Substitutions in a nanobody against a Rap1a/Tai family immunity protein

The target is a Rap1a/Tai family immunity protein from Nitrobacteraceae, or possibly one domain of it.

Target sequence: MSEESARAFLQGYCAGLVVGLRYMYDDACVPDGATPNQVLRVVVQYIDSRPARLHEDFRILALEAMKQSWPCNR

Starting nanobody, numbered sequentially along the chain: QVQLVESGGGSVQPGESLRLSCQASGRNSYLDLVAWYRQAPGKQRELVARIAGRLLIDYGDSAWGRFTISRDNTRNTVYLQMTSLNVEDTAVYYCNGRVLPTPGSPESGDYWGRGTQVTVSS

The predicted pose of the binder on its target:
């Protein structure tokens, strides 16, 4: 696999993972109009701004990011 | 503070089933993530199952196909249904609960129960 193909695959994998988490995680309230790219950017910014936590599970950090940006009303 | 109490452990023979319960209590006791871990003597603690919200579930390799995690929010309780138990499943099983921060509730939490013993022997 070329370096370009591997990078594109990894980027697609991360976006796909975030879309799956958004669908399955019912304790955050992501707006119906938010695009997959918007959700991914929110997740990436959350993680990148916390370098001391980069060793933690990406999936859990993503849930945290979604709940922080889009808490359910209560 | 959230308190977690495990129950349902005990001694059974290979092939039998057990259901573990983890009940959460205390102020703000809804847990965003609940997990079951286990630790056998001389081994590292390992993930058995985790549930986030009601639908997002992960199973550890040892649990796949035999164990089911489920959640009852009306009782604030998470269950681990264990079937086809074998001797390698003997361990202390721990409930872990996490509260994720929000803008309106910035405090996070990471809580552990004391564990419940499961022993599988003939």
């Amino acid at each position: 696999m070329s370096e370009e193909s591997a990078r594109a695959f990894l980027q697609g994998y991360c976006a796909g993972l975030v879309v799956g988490l958004r669908y399955m995680y019912d304790d955050a309230c992501v707006p119906d109009g938010a695009t997959p790219n918007q959700v991914l950017r929110v997740v990436v910014q959350y993680i990148d701004s916390r370098p001391a936590r980069l060793h933690e599970d990406f999936r859990i950090l993503a849930l945290e990011a979604m709940k922080q940006s889009w808490p359910c009303n209560r | 503070q959230v308190q977690l109490v495990e129950s349902g452990g005990g001694s059974v023979q290979p092939g039998e089933s057990l259901r573990l319960s983890c009940q959460a209590s205390g102020r703000n006791s809804y847990l965003d993530l609940v997990a079951w871990y286990r630790q056998a003597p001389g081994k590292q603690r390992e993930l058995v199952a985790r549930i986030a919200g009601r639908l997002l579930i992960d199973y550890g390799d040892s649990a796949w196909g035999r164990f089911t995690i489920s959640r009852d929010n009306t009782r604030n309780t998470v269950y681990l249904q264990m079937t086809s138990l074998n001797v390698e499943d003997t361990a202390v099983y721990y409930c872990n609960g996490r509260v994720l921060p929000t803008p309106g509730s910035p405090e996070s939490g990471d809580y552990w129960g004391r564990g419940t013993q499961v022993t599988v022997s003939s």

All structures and effects of sequence changes described here are computer predictions, not measurements.

Is L55Y, in CDR2, predicted to let the binder engage the target more strongly?

Result: Yes, more strongly. The binder's L55 only grazes target residues M24 and D26, whereas tyrosine rests against D26. Its broad ring probably reaches a surface that leucine leaves mostly uncovered. This candidate becomes the current lead.

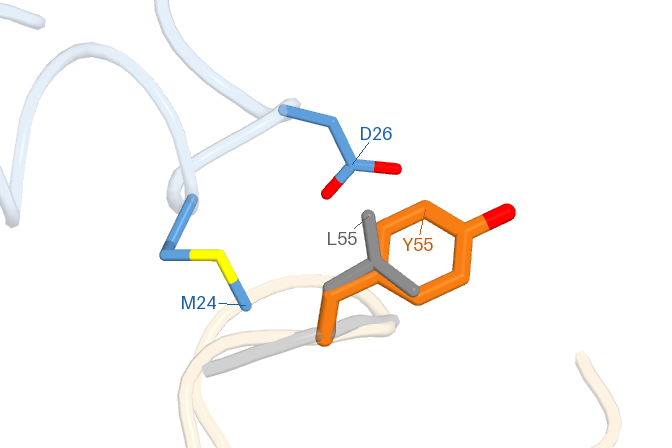
L55Y beside target M24 and D26, with the old side chain in gray, the new one in orange and target residues in blue. In every panel, a dashed line is a polar contact in that particular model; the description keeps to bonds found in a majority of the models.

Would Y30R, in CDR1, be expected to outcompete the current lead for the target?

Result: No, it would plausibly lose. The binder's Y30 both hydrogen-bonds to target D27 and lies against it. Arginine forms a salt bridge with D27 instead, but gives up the packing and brings its positive charge near target R74. Either cost could outweigh the new pairing, and Y30 stays.

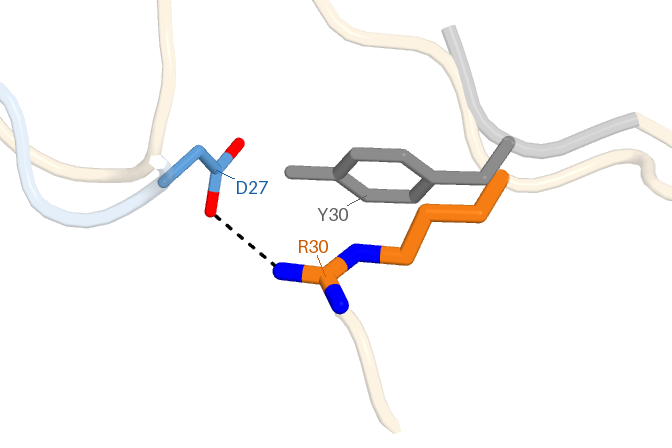
Y30R beside target D27.

In predicted binding, is P103R, in CDR3, an improvement or a regression?

Result: Neither; it performs on par. Arginine leans on target Q68 as proline does, and its charge finds no partner. Elsewhere, binder R98 is no longer near the like-charged target R53, and binder L100 loses touch with target L63. With no net gain, the current lead keeps P103.

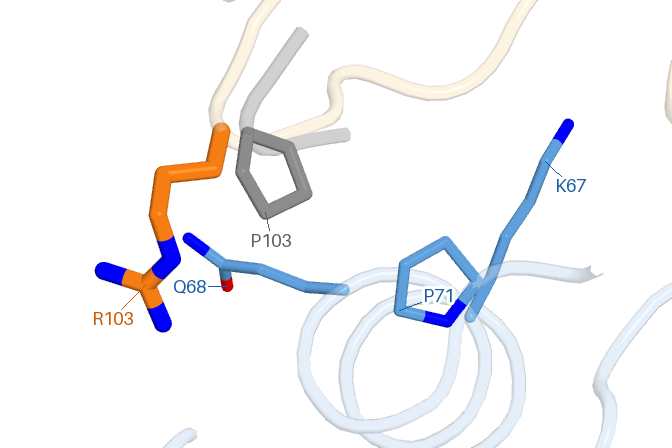
P103R with target K67, Q68 and P71.

Does D32L, in CDR1, give better predicted affinity than the current lead has?

Result: No, poorer affinity. The binder's D32 rests against target K67 and forms a salt bridge with it, although it also sits near the negative target D27. With leucine, the binder cannot be placed reliably on the target. The pairing with K67 seems worth more than the nearby repulsion costs, and D32 stays.

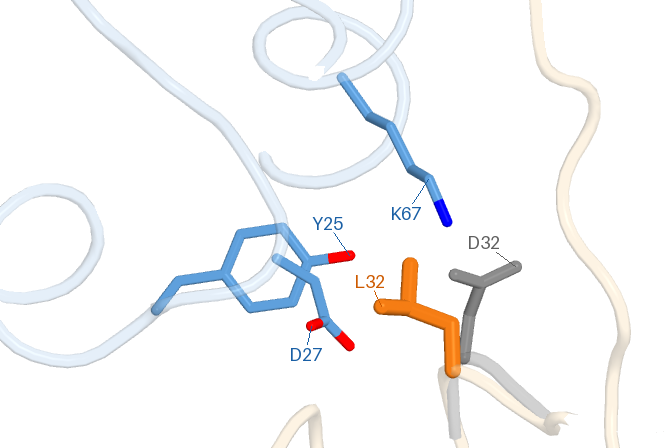
D32L, laid onto the earlier design's pose, with target Y25, D27 and K67.

Will L33I, also in CDR1, let the binder engage the target more strongly in the prediction?

Result: No, about as strongly. Leucine and isoleucine both sit against target I60. They are equally sized hydrophobic residues, and this contact appears indifferent to where the side chain branches. L33 is retained.

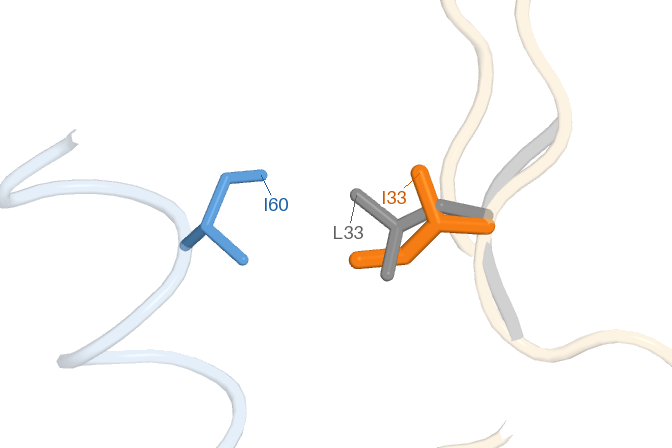
L33I beside target I60.

Would the CDR2 substitution L56Q be expected to outcompete the current lead?

Result: No, it would plausibly lose. The binder's L56 nestles among target L21, M24, Y25 and L63, a largely hydrophobic patch. The glutamine candidate has no dependable docked position. A polar amide is probably costly to bury here, where little can replace its hydrogen bonds to water. The substitution is dropped.

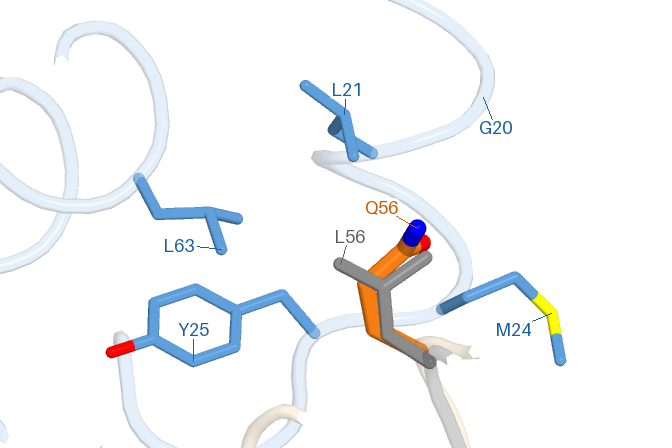
L56Q with target G20, L21, M24, Y25 and L63.

Is R50K, in CDR2, a predicted improvement or regression in binding?

Result: A regression. In the current lead, R50 forms a salt bridge with target D57 and lies against target I60, despite the positive target R59 nearby. Lysine keeps the bridge and avoids R59, but loses I60. Arginine's longer reach and flat end may therefore matter as well as its charge, and R50 stays.

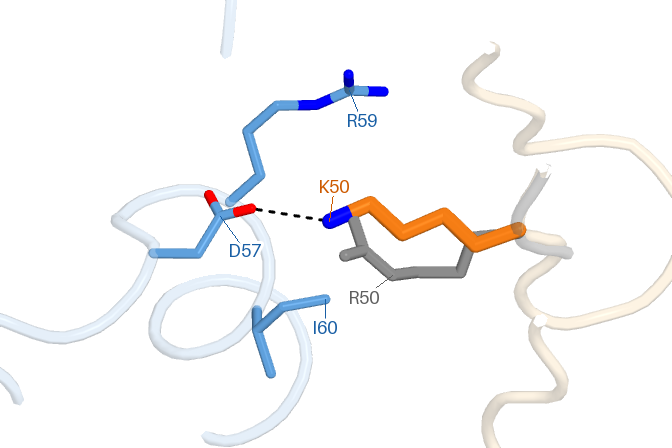
R50K with target D57, R59 and I60.

Does G53D, in CDR2, improve the binder's computed affinity?

Result: No, the affinity is far poorer. The binder's G53 just brushes the target loop of Y25, D26 and D27, and with aspartate no convincing complex emerges. The substitution plausibly forces a side chain into a tight space and a negative charge toward an acidic loop, though these effects cannot be separated. Glycine is kept.

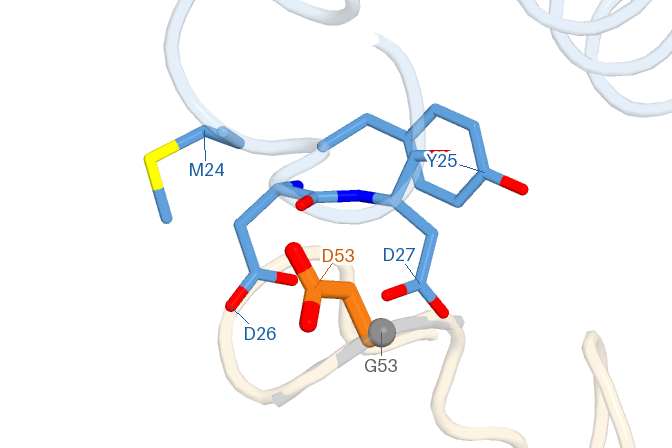
G53D, laid onto the earlier design's pose, with target M24, Y25, D26 and D27.

Is L100V, in CDR3, predicted to make the binder engage the target more strongly?

Result: No, less strongly. The binder's L100 lies against L63 and E64 on a target helix, while valine meets E64 and K67 and misses L63. Binder T102 picks up target P71, but binder D32 and P101 stop packing on target K67 and E64, respectively. The shorter side chain may cover this helix less well. It is not carried forward.

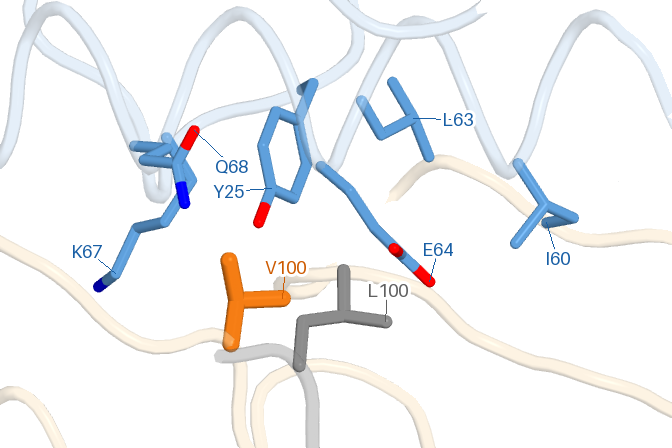
L100V with target Y25, I60, L63, E64, K67 and Q68.

Would L56W, in CDR2, be expected to outcompete the current lead?

Result: Yes, plausibly it would. Tryptophan keeps leucine's contacts with target L21, M24 and L63, gives up Y25 and extends to R59 and I60. Binder Y55 also settles against target M24, although binder L100 loses target L63 and binder D58 comes near the like-charged target D57. Taken with the glutamine result, this suggests that the patch rewards a large, mostly nonpolar side chain. The current lead now carries Y55 and W56.

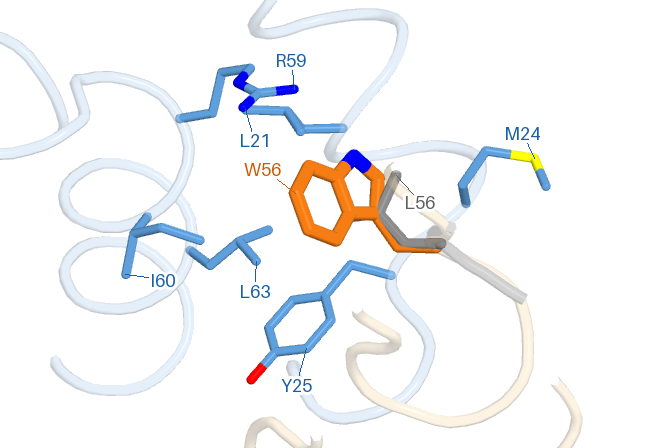
L56W with target L21, M24, Y25, R59, I60 and L63.

For modelled binding, is Y30M, in CDR1, an improvement or a regression?

Result: A regression. Tyrosine's hydrogen bond and packing with target D27 both disappear, methionine finds no lasting contact, and the binder shifts on the target. Since arginine also falls short here, the combination of a ring and a hydroxyl seems to be what suits D27. Y30 stays.

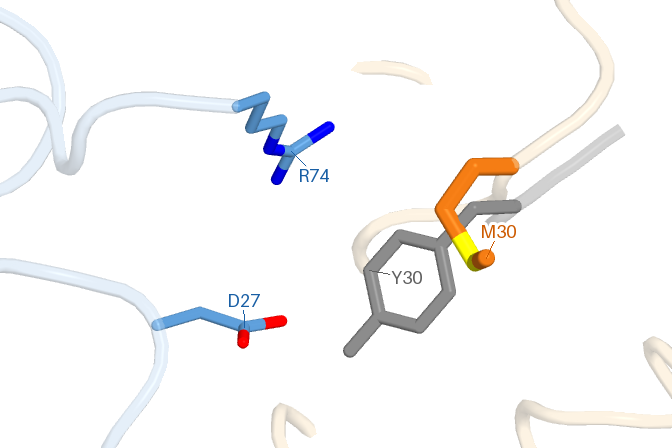
Y30M with target D27 and R74.

Does P101G, in CDR3, give better predicted affinity than the current lead has?

Result: No, poorer affinity. The binder's P101 sits against target E64, whereas glycine only skims E64 and Q68. Removing the proline ring takes away contact surface and probably loosens the loop, making it costlier to hold in place. P101 is retained.

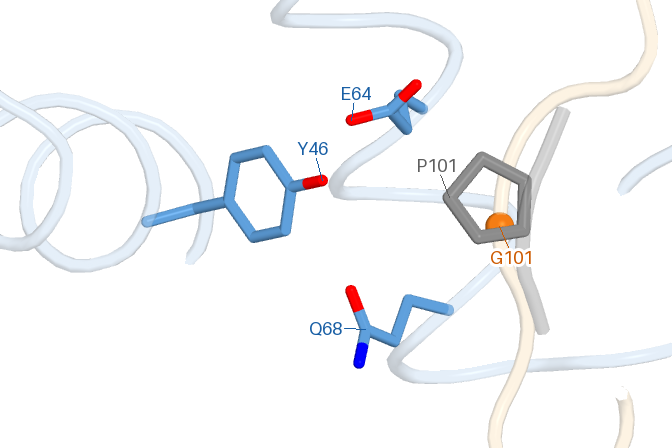
P101G with target Y46, E64 and Q68.

Will Y55L, restoring the original CDR2 residue, strengthen the binder's predicted engagement?

Result: No, it engages less strongly. Tyrosine now covers both M24 and D26 of the target, while leucine reaches only M24. A new backbone-to-backbone hydrogen bond between binder W56 and target M24 does not make up the difference. Tyrosine is thus favored with either leucine or tryptophan at position 56, probably for its contact with D26, and it stays.

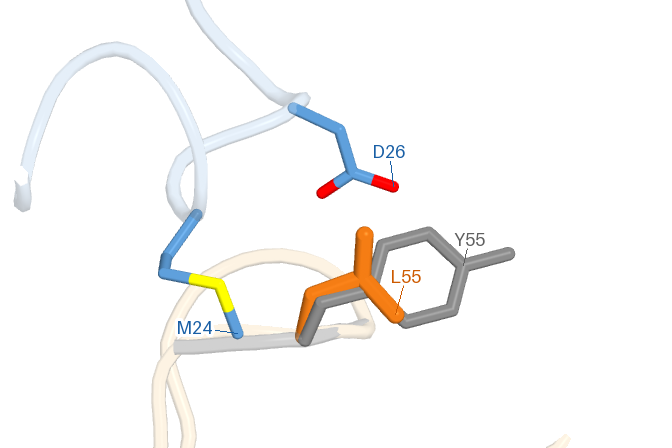
Y55L beside target M24 and D26.

Would A52D, in CDR2, be expected to outcompete the current lead?

Result: No, it would plausibly lose by a wide margin. The binder's A52 tucks its methyl group against target Y25, and the aspartate candidate cannot be docked with any certainty. A larger, charged group probably finds neither room nor a partner beside that aromatic ring. Alanine is kept.

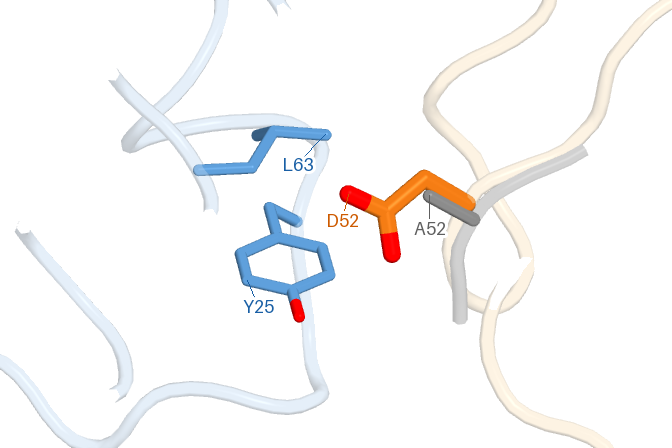
A52D, laid onto the earlier design's pose, with target Y25 and L63.

In predicted binding, is L100F, in CDR3, an improvement or a regression?

Result: A large improvement. In the current lead, L100 rests only on target E64, whereas phenylalanine spans I60, L63 and E64. Binder R50 also regains contact with target I60, while binder P101 loses target E64. The ring appears to fill hydrophobic space along the helix that leucine and valine leave open. F100 joins Y55 and W56 in the current lead.

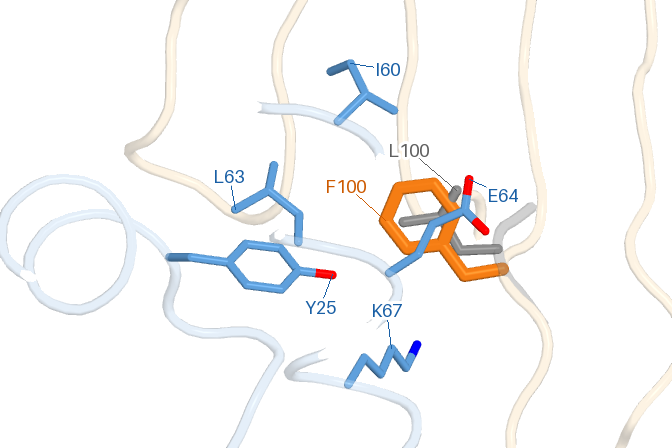
L100F with target Y25, I60, L63, E64 and K67.

Does D58W, in CDR2, raise the binder's computed affinity?

Result: No, it lowers it. The binder's D58 forms a salt bridge with target R59, at the price of sitting near target D57. Tryptophan removes that repulsion and lies against R59, but cannot pair with its charge. Binder R50 also loses target I60, while binder R98 gains a salt bridge with target E56. The bridge to R59 seems more useful than added bulk, and D58 stays.

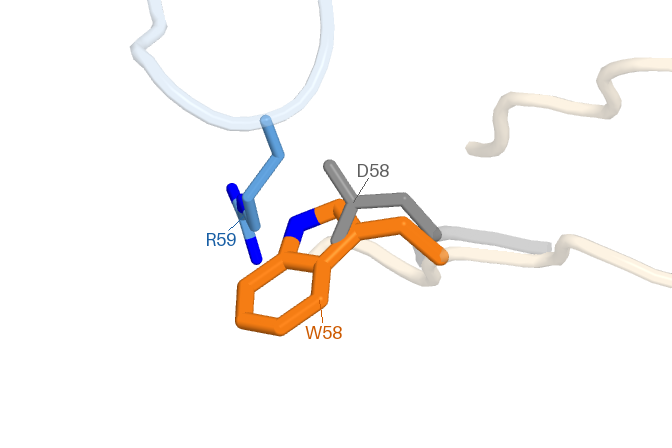
D58W beside target R59.

Is T102P, in CDR3, predicted to let the binder engage the target more strongly?

Result: No, about as strongly. Threonine leans on target K67, while proline makes only glancing contact with target Q68. Meanwhile, binder P101 regains target E64 and binder R98 pairs with target E56. These gains may offset the loss, and the current lead keeps T102.

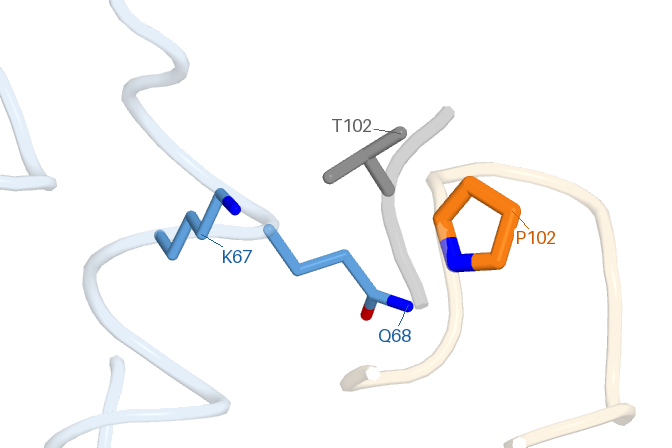
T102P with target K67 and Q68.

Would R54W, in CDR2, be expected to outcompete the current lead?

Result: No, it would plausibly lose. The binder's R54 holds target D26 through a backbone hydrogen bond and a salt bridge. Tryptophan keeps the hydrogen bond but replaces the bridge with packing. Binder R98 pairs with target E56 and binder P103 reaches target P71, yet neither compensates. Positive charge appears to matter here, and R54 stays.

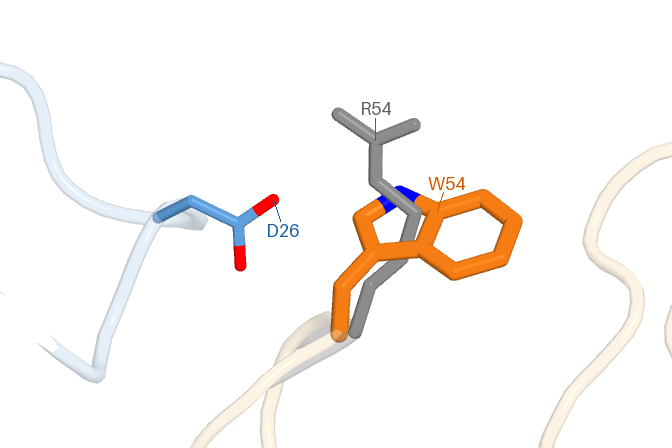
R54W beside target D26.

The best design overall carries L55Y, L56W and L100F. It has a confidently modelled interface and is predicted to bind far better than the starting nanobody.

Final sequence: QVQLVESGGGSVQPGESLRLSCQASGRNSYLDLVAWYRQAPGKQRELVARIAGRYWIDYGDSAWGRFTISRDNTRNTVYLQMTSLNVEDTAVYYCNGRVFPTPGSPESGDYWGRGTQVTVSS

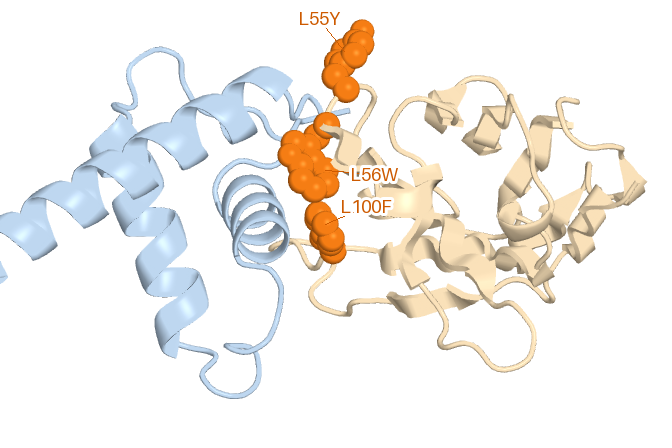
The whole final complex, with the target in pale blue, the binder in pale orange and the side chains that differ from the start as orange spheres.

What does this target want from a binder? The predictions favor large aromatic side chains over its hydrophobic helical surface: W56 against target L21, M24, I60 and L63, and F100 against target I60, L63 and E64. Beside the target's acidic loop they favor tyrosines, with Y55 covering M24 and D26, and Y30 hydrogen-bonding to D27.

Around this core, they favor keeping the charge pairs: binder D32 with target K67, binder R50 with target D57, binder R54 with target D26, and binder D58 with target R59. Binder G53 and A52 seem best left small and uncharged, and position 101 prefers proline to glycine. Positions 33, 102 and 103 each tolerate the one alternative tried.

The predictions argue most strongly against aspartate at binder positions 52 and 53. They also disfavor a polar amide at 56, a shorter side chain at 100, and trading a salt bridge for hydrophobic bulk. Aromatic rings help where they extend an existing nonpolar contact, but not where they displace a charge pair.